Researcher: An arginine on a helical face of our target lies where both antibody chains meet it. The target is a plasmid stabilization system protein from Methanoculleus, and the binder is an antibody Fv.

The target sequence is: MYALIYSPGAQKDVAGLPRDMAVRIHTSLKKIKADLYNHVRKLEGSFAVPLYSYRIGQYRCILTIEDNKLVIFVVEIGYKNISRKY

The starting design is: VH: EVQLQQSGTVLARPGASVKMSCKASGYTFTDYFMHWVKQRPGQGLEWIGTIDLGDGDTSYNQKFKGKAKLTAVTSASTAYMEVSSLTNEDSAVYYCTRIGTVEQPGLDYWGQGTSVTVSS VL: DVLMTQTPLSLPVSLGDQASISCRSSQSLPPFLSSLTMEWYLQKPGQSPKLLIYKVSNRASGVPDRFSGSGSGTDFTLKISRVEAEDLGVYYCFQFSDEGTFGGGTKLEIK

Structure prediction before any mutation:
Amino acid sequence: MYALIYSPGAQKDVAGLPRDMAVRIHTSLKKIKADLYNHVRKLEGSFAVPLYSYRIGQYRCILTIEDNKLVIFVVEIGYKNISRKY
Amino acid sequence: EVQLQQSGTVLARPGASVKMSCKASGYTFTDYFMHWVKQRPGQGLEWIGTIDLGDGDTSYNQKFKGKAKLTAVTSASTAYMEVSSLTNEDSAVYYCTRIGTVEQPGLDYWGQGTSVTVSS
Amino acid sequence: DVLMTQTPLSLPVSLGDQASISCRSSQSLPPFLSSLTMEWYLQKPGQSPKLLIYKVSNRASGVPDRFSGSGSGTDFTLKISRVEAEDLGVYYCFQFSDEGTFGGGTKLEIK
């Protein structure tokens, strides 16, 4: 069972969202734990660790996944355009 | 300026369905979630579910899955709730209510309520 | 299963009294989300509910400063420092998590 952890930056991102959307993002991330890799898209690029994108409505979550520790680490959350930063 | 105008009182028989409406004005309809709340006579508030009007995503109280169905017609700025297989336990006032802004979240705009009475 | 346990169910007071209403949530949101989702509502007879407090302790527009909210984690409190006649009605706590959940209500009434 994966643990879901938010970075300090991602916590700040969530606090700036409408309340219902913040909750929807959290509950959606909890639901995909059981079938994680079928719901995320691996980002292309030369990153220190693999990055993934998960879509919820018009928002994107940028994740790292530590399979050996069973951790989903939420790096950043933003409007759909944030994927282009990566 | 924000208004939520709900459809009128419904008298229904057991086993029927009712579809009630909530017409929004004074704001950008698709930017917000709409929530629905049940209140039986003399009783407390019971949350039914919510719909994200931006993409139609729904979330329901487990008690109301299969009982209530939330939809919307965004071109008409109108949200709908259908309650099926009516019983006496469905006799209630039903409210639609909108979530507030990032600065003042919370359900601060409510419709006037739709009264549903189920009797044989 | 998310439960909101609200106490007391009935709170008889004299005008000018201090009133306190408690709410306990069974939900397991991370702390930073939990504080965003906790609200209090007042419903007067024959009216739709009205928002009093959002984000645990913030008063909604037009709500008098005799209302205060506090708490953290799963335990939350609404206090009214000096009850007035216009404060009478039923109070509900509410939290939005996997589901939205209202507390059972507290009827504030004159004894």

How does it sit against the site?

Modeller: That arginine is target Arg19, numbering sequentially along each chain rather than by an antibody scheme. It forms a salt bridge with light Glu39. Target Arg24 pairs with heavy Asp52, Asp55 and Asp57, and target Lys30 with light Asp98. All structures and binding effects here come from computation, not measurement. Each trial starts from the best design so far, called the template.

Researcher: What does heavy G54E do in CDR-H2?

Modeller: It is predicted to be tolerated, and the template stays. Glycine has no steady target contact, and the glutamate only grazes target Gln58.

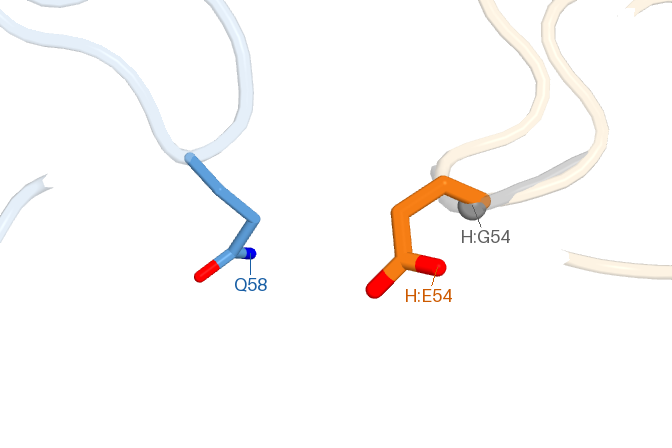
Heavy G54E beside target Gln58, with the old side chain gray, the new one orange and target residues blue. The close-ups each come from a single predicted structure, whose polar contacts are dashed; only those that persist from model to model count as bonds in the text.

Researcher: And heavy F33M with light F96G and S97G?

Modeller: Together they are predicted to weaken binding. Heavy Phe33 lies against target Asp20, Met21 and Arg24, whereas methionine keeps only Asp20. Light Gly96 hardly reaches target Arg19, Asp20 and Val23, which the phenylalanine covers. Light Gly97 gains a backbone hydrogen bond to target Asp20, but heavy Asp55 and light Asp98 lose their salt bridges. Lost aromatic surface is a plausible cause, though no substitution is isolated.

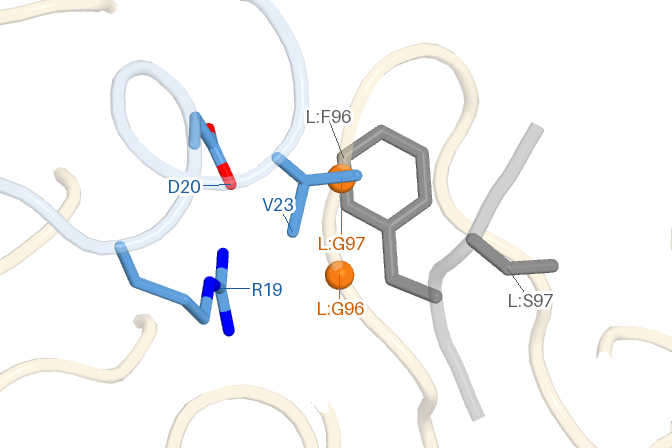
Light F96G and S97G with target Arg19, Asp20 and Val23.

Researcher: What about heavy I99V in CDR-H3?

Modeller: It performs about like the template in silico and is not kept. The shorter valine stays against target Asp20 but lets go of Arg19, suggesting that this contact is dispensable.

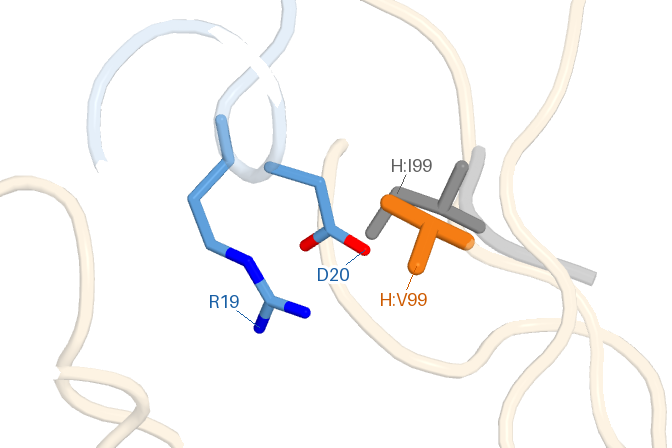
Heavy I99V with target Arg19 and Asp20.

Researcher: How do light L29Q, T37S and D98S fare together?

Modeller: They underperform in silico. Light Gln29 loses a faint contact with target His26, while light Ser37 still rests on target Arg19. Light Ser98 gives up the salt bridge to target Lys30 and only brushes Val23 and Thr27. The missing charge may matter most, but the effects are not separated.

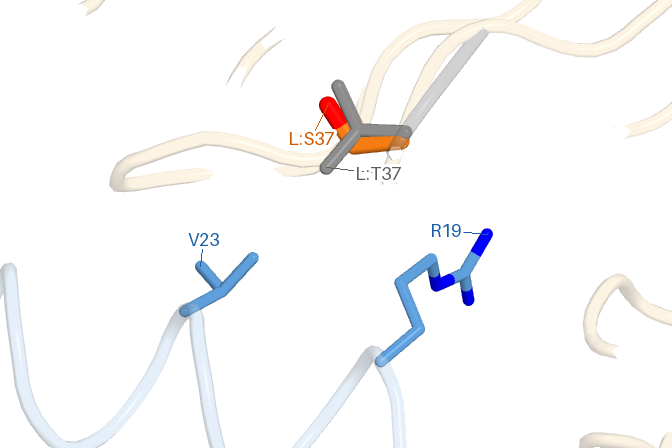
Light T37S with target Arg19 and Val23.

Researcher: And heavy L107I?

Modeller: The prediction is essentially unchanged, so leucine stays. Its marginal contact with target Arg19 disappears, while heavy His35 settles against target Asp20 and heavy Val102 against target Gly16.

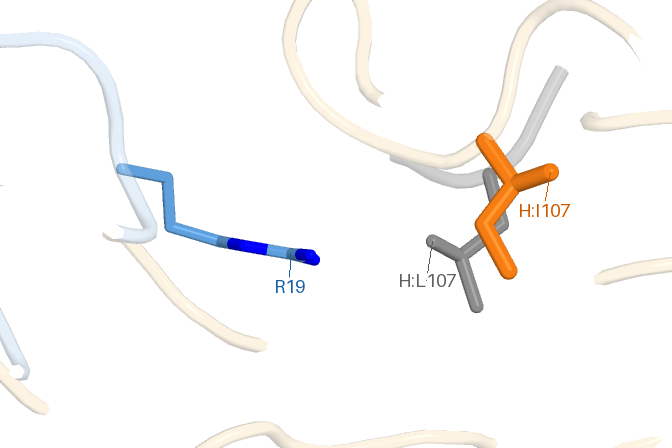
Heavy L107I with target Arg19.

Researcher: What happens with light L29D in CDR-L1?

Modeller: It is predicted to strengthen binding and becomes the template. Where leucine only skims target His26, aspartate hydrogen-bonds to it and forms a salt bridge with Lys30. Light Asp98 also gains a hydrogen bond to target Thr27. A carboxylate appears to suit this polar, positively charged patch.

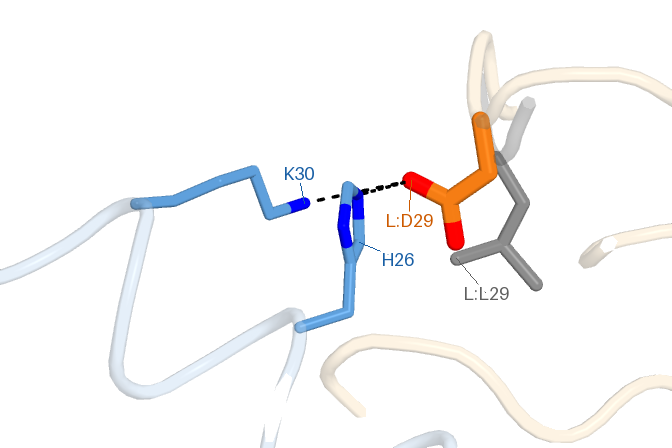
Light L29D with target His26 and Lys30.

Researcher: And light L33G, in the same loop?

Modeller: It is predicted to be severely damaging. Leucine nestles against target Ala22 and His26. The variant cannot be placed reliably on the target, so its contacts are unknown. Glycine removes nonpolar surface and may also loosen the loop.

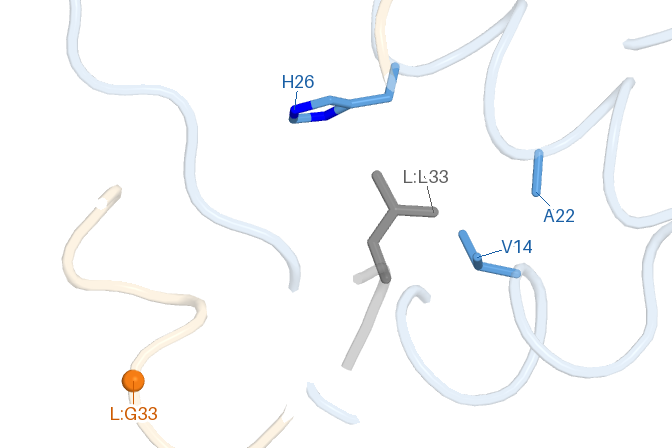
Light L33G, laid onto the earlier design's pose, with target Val14, Ala22 and His26.

Researcher: What about heavy V102Y with light D29Y and E39F?

Modeller: That set is predicted to destabilize the complex greatly. In the template, heavy Val102 meets target Gly16 and Pro18, light Asp29 engages target His26 and Lys30, and light Glu39 pairs with target Arg19. The variant has no trustworthy pose. Replacing salt-bridging acids with neutral rings could explain it, as could crowding.

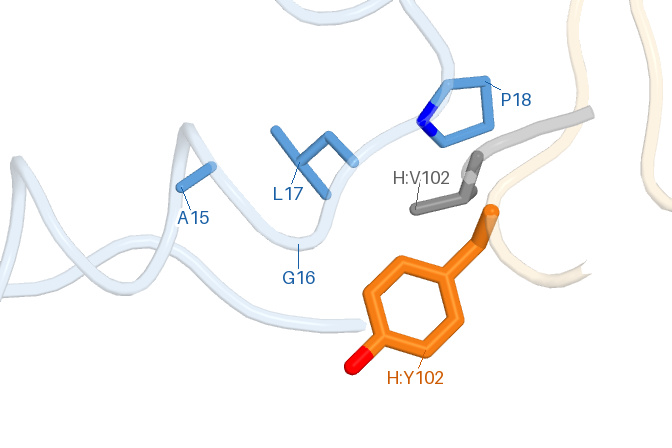
Heavy V102Y with target Ala15, Gly16, Leu17 and Pro18.

Researcher: What does light D98V do in CDR-L3?

Modeller: It is predicted to weaken binding sharply. Valine rests against target Thr27 but can make neither aspartate's hydrogen bond to it nor the salt bridge to Lys30. As a lone substitution, it suggests that these polar interactions matter considerably.

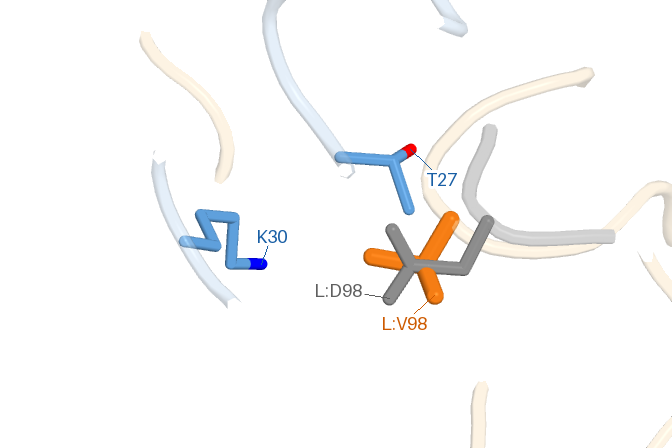
Light D98V with target Thr27 and Lys30.

Researcher: And heavy V102K with light P30Q and E39D?

Modeller: This combination underperforms the template in silico. Heavy Lys102 meets target Leu17 instead of Gly16 and Pro18. Light Gln30 keeps contact with target His26, adds Tyr6 and hydrogen-bonds to the Leu4 backbone. Light Asp39 retains the salt bridge to target Arg19, but heavy Ile99 and light Phe96 come away from that arginine. Looser packing there may outweigh the gains, though the responsible substitution is unclear.

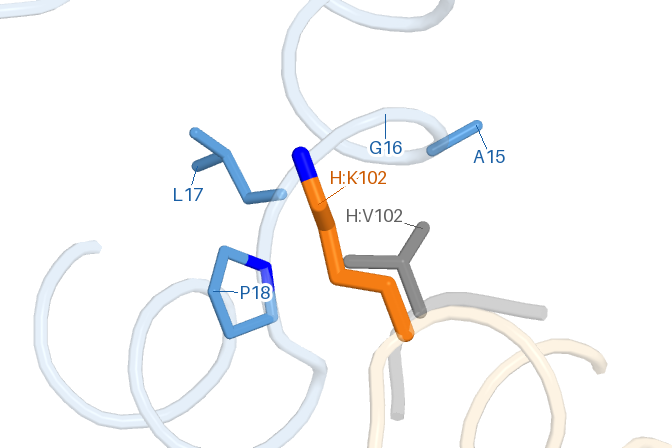
Heavy V102K with target Ala15, Gly16, Leu17 and Pro18.

Researcher: How does light L33F fare?

Modeller: It is predicted to be strongly damaging. Phenylalanine keeps leucine's contacts with target Ala22 and His26 and adds Val14, while heavy Asp57 loses its packing against target Arg24. These contacts do not explain so large a drop. Taken with the glycine result, it suggests a need for leucine's size and shape.

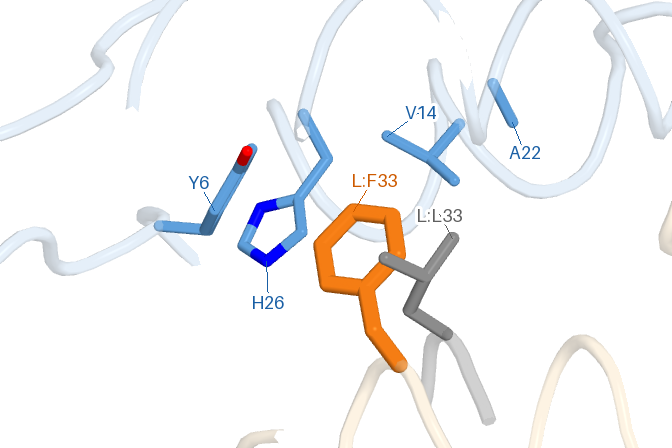
Light L33F with target Tyr6, Val14, Ala22 and His26.

Researcher: And light D29Y alone?

Modeller: It is predicted to weaken binding. Tyrosine leans on target His26, but the hydrogen bond and the Lys30 salt bridge are gone, again pointing to a preference for an acid. The drop is smaller than with heavy V102Y and light E39F included, so one or both of those probably add harm.

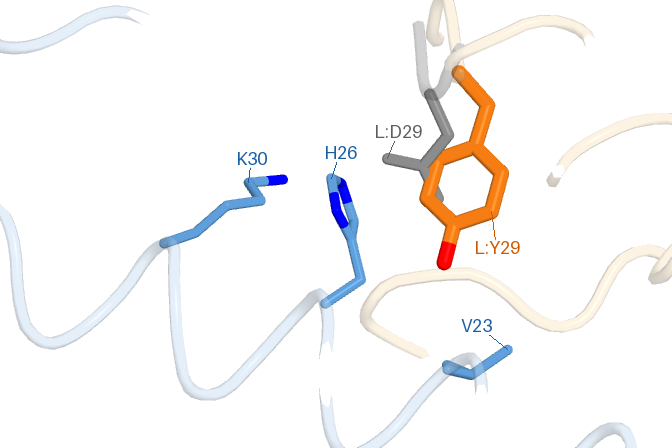
Light D29Y with target Val23, His26 and Lys30.

Researcher: What about heavy D57Y in CDR-H2?

Modeller: It outperforms the template in silico and is carried forward. Tyrosine gives up aspartate's salt bridge to target Arg24 but still lies against that side chain. With heavy Asp52 and Asp55 already supplying negative charge, a broad ring may serve the arginine better than another acid.

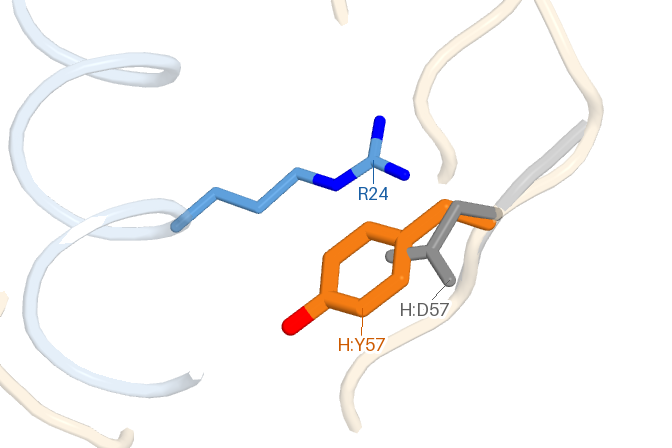
Heavy D57Y with target Arg24.

Researcher: And heavy G54E, L107F and D108L together?

Modeller: They are predicted to stabilize the complex, and all enter the template. Heavy Glu54 now sits against target Gln58 and hydrogen-bonds to it, where glycine has no steady contact. Heavy Phe107 presses against target Arg19, which leucine scarcely reaches. Heavy position 108 has no steady target contact either way. Elsewhere, heavy Val102 gains target Leu17 and heavy Ile99 loses target Arg19. The new ring and hydrogen bond may both help, but G54E alone is neutral on the starting design, and no substitution can take sole credit.

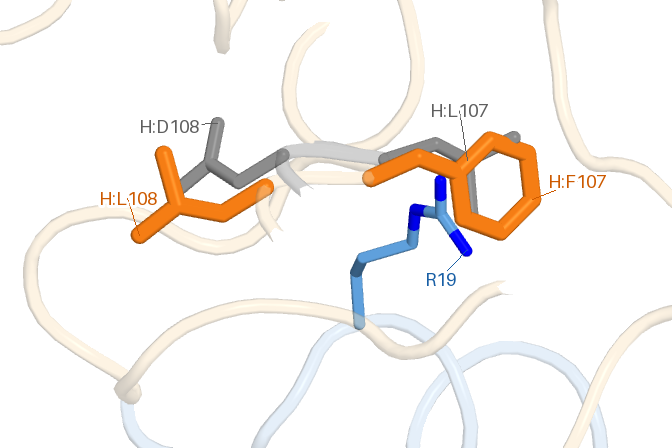
Heavy L107F and D108L with target Arg19.

Researcher: What does light F94L do?

Modeller: It is predicted to be tolerated, without displacing the template. Either residue only grazes target Arg19. Light Leu33 gains packing with target Tyr6, and light Asp98 with target Thr27, while heavy Glu54, light Pro30 and light Phe96 each lose some. These shifts may cancel out.

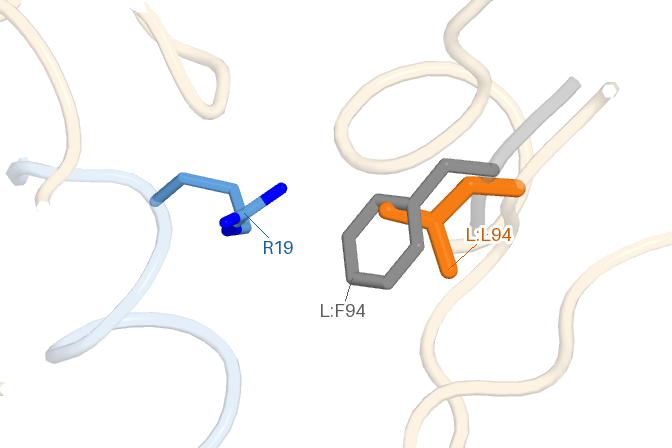
Light F94L with target Arg19.

Researcher: How about light F32Y, L33F and D98R?

Modeller: They underperform by a wide margin in silico. Light Tyr32 keeps target Tyr6 and Gln11 and hydrogen-bonds to the Leu4 backbone, but loses Val14. Light Phe33 trades target Ala22 for Tyr6. Light Arg98 forfeits aspartate's polar interactions and puts a positive charge near target Lys30. Repulsion probably contributes, although L33F is already predicted to be very damaging alone.

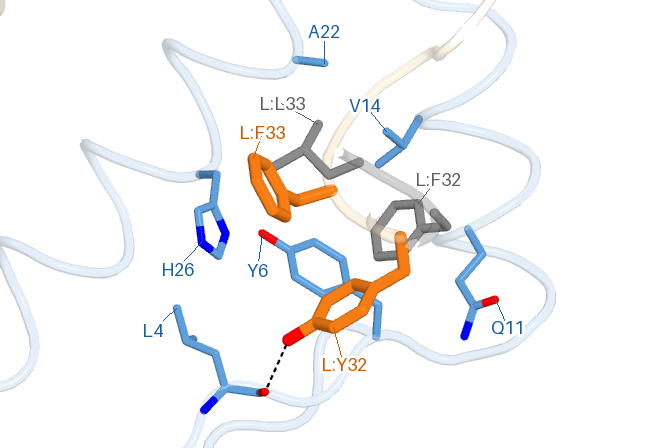
Light F32Y and L33F with target Leu4, Tyr6, Gln11, Val14, Ala22 and His26.

Researcher: And light T37D?

Modeller: It comes out about level in silico, so threonine stays. Threonine rests on target Arg19, whereas aspartate makes no steady target contact despite its complementary charge. Light Pro30 and Leu36 also lose some packing. An acid presumably needs suitable geometry to benefit from a nearby arginine.

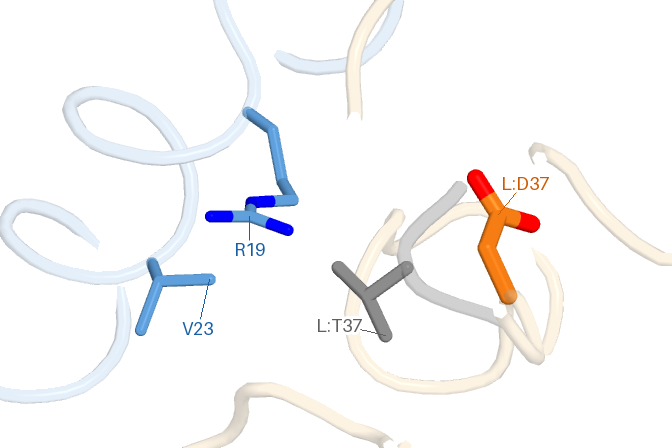
Light T37D with target Arg19 and Val23.

Researcher: What about heavy F33W in CDR-H1?

Modeller: It is predicted to be tolerated, with no clear gain, and is not adopted. Tryptophan covers target Asp20, Met21 and Arg24 as phenylalanine does, so either ring seems adequate.

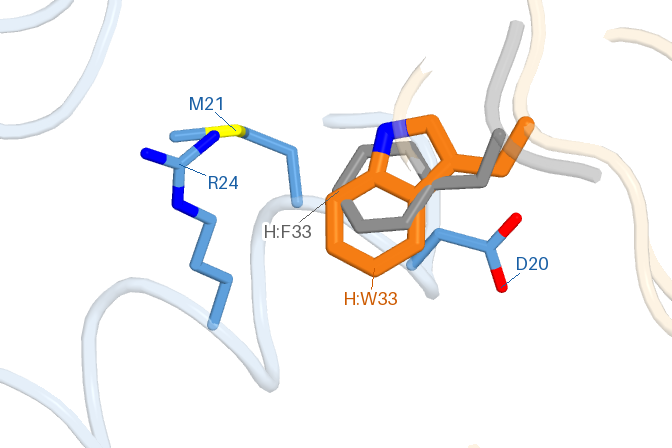
Heavy F33W with target Asp20, Met21 and Arg24.

Researcher: Which design is best overall?

Modeller: The one carrying light L29D and heavy G54E, D57Y, L107F and D108L. It far outperforms the starting design in silico, and its interface is confidently predicted.

Its sequence is: VH: EVQLQQSGTVLARPGASVKMSCKASGYTFTDYFMHWVKQRPGQGLEWIGTIDLEDGYTSYNQKFKGKAKLTAVTSASTAYMEVSSLTNEDSAVYYCTRIGTVEQPGFLYWGQGTSVTVSS VL: DVLMTQTPLSLPVSLGDQASISCRSSQSDPPFLSSLTMEWYLQKPGQSPKLLIYKVSNRASGVPDRFSGSGSGTDFTLKISRVEAEDLGVYYCFQFSDEGTFGGGTKLEIK

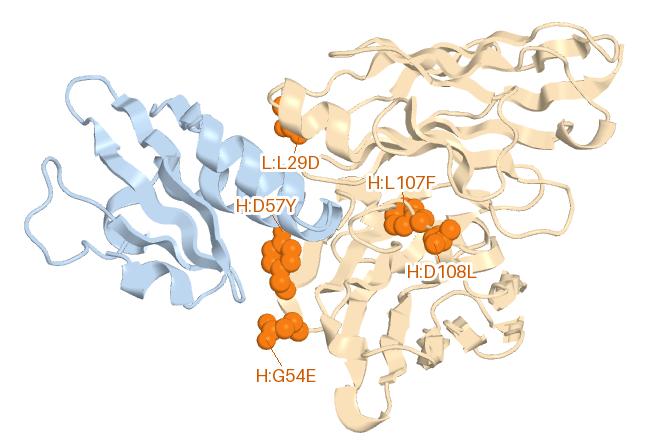
The whole final complex, with the target pale blue, the binder pale orange and side chains that differ from the start as orange spheres.

Researcher: What does this target want from a binder?

Modeller: The predictions favor well-placed acids facing its basic residues, with aromatic rings beside the arginines. At target Lys30, that means aspartates at light 29 and 98, the latter also bonding to target Thr27. At target Arg24, they favor heavy Asp52 and Asp55 with Tyr57 and an aromatic residue at heavy 33. Target Arg19 pairs with light Glu39 and is flanked by light Phe96 and heavy Phe107, while heavy His35 and Glu54 hydrogen-bond to target Asp20 and Gln58, respectively. The individual worth of several of these contacts remains uncertain. Against target Ala22 and His26, leucine is strongly favored at light 33.

The predictions argue against glycine or phenylalanine at light 33, against removing or reversing the negative charge near target Lys30, and, more tentatively, against stripping the rings from heavy 33 and light 96.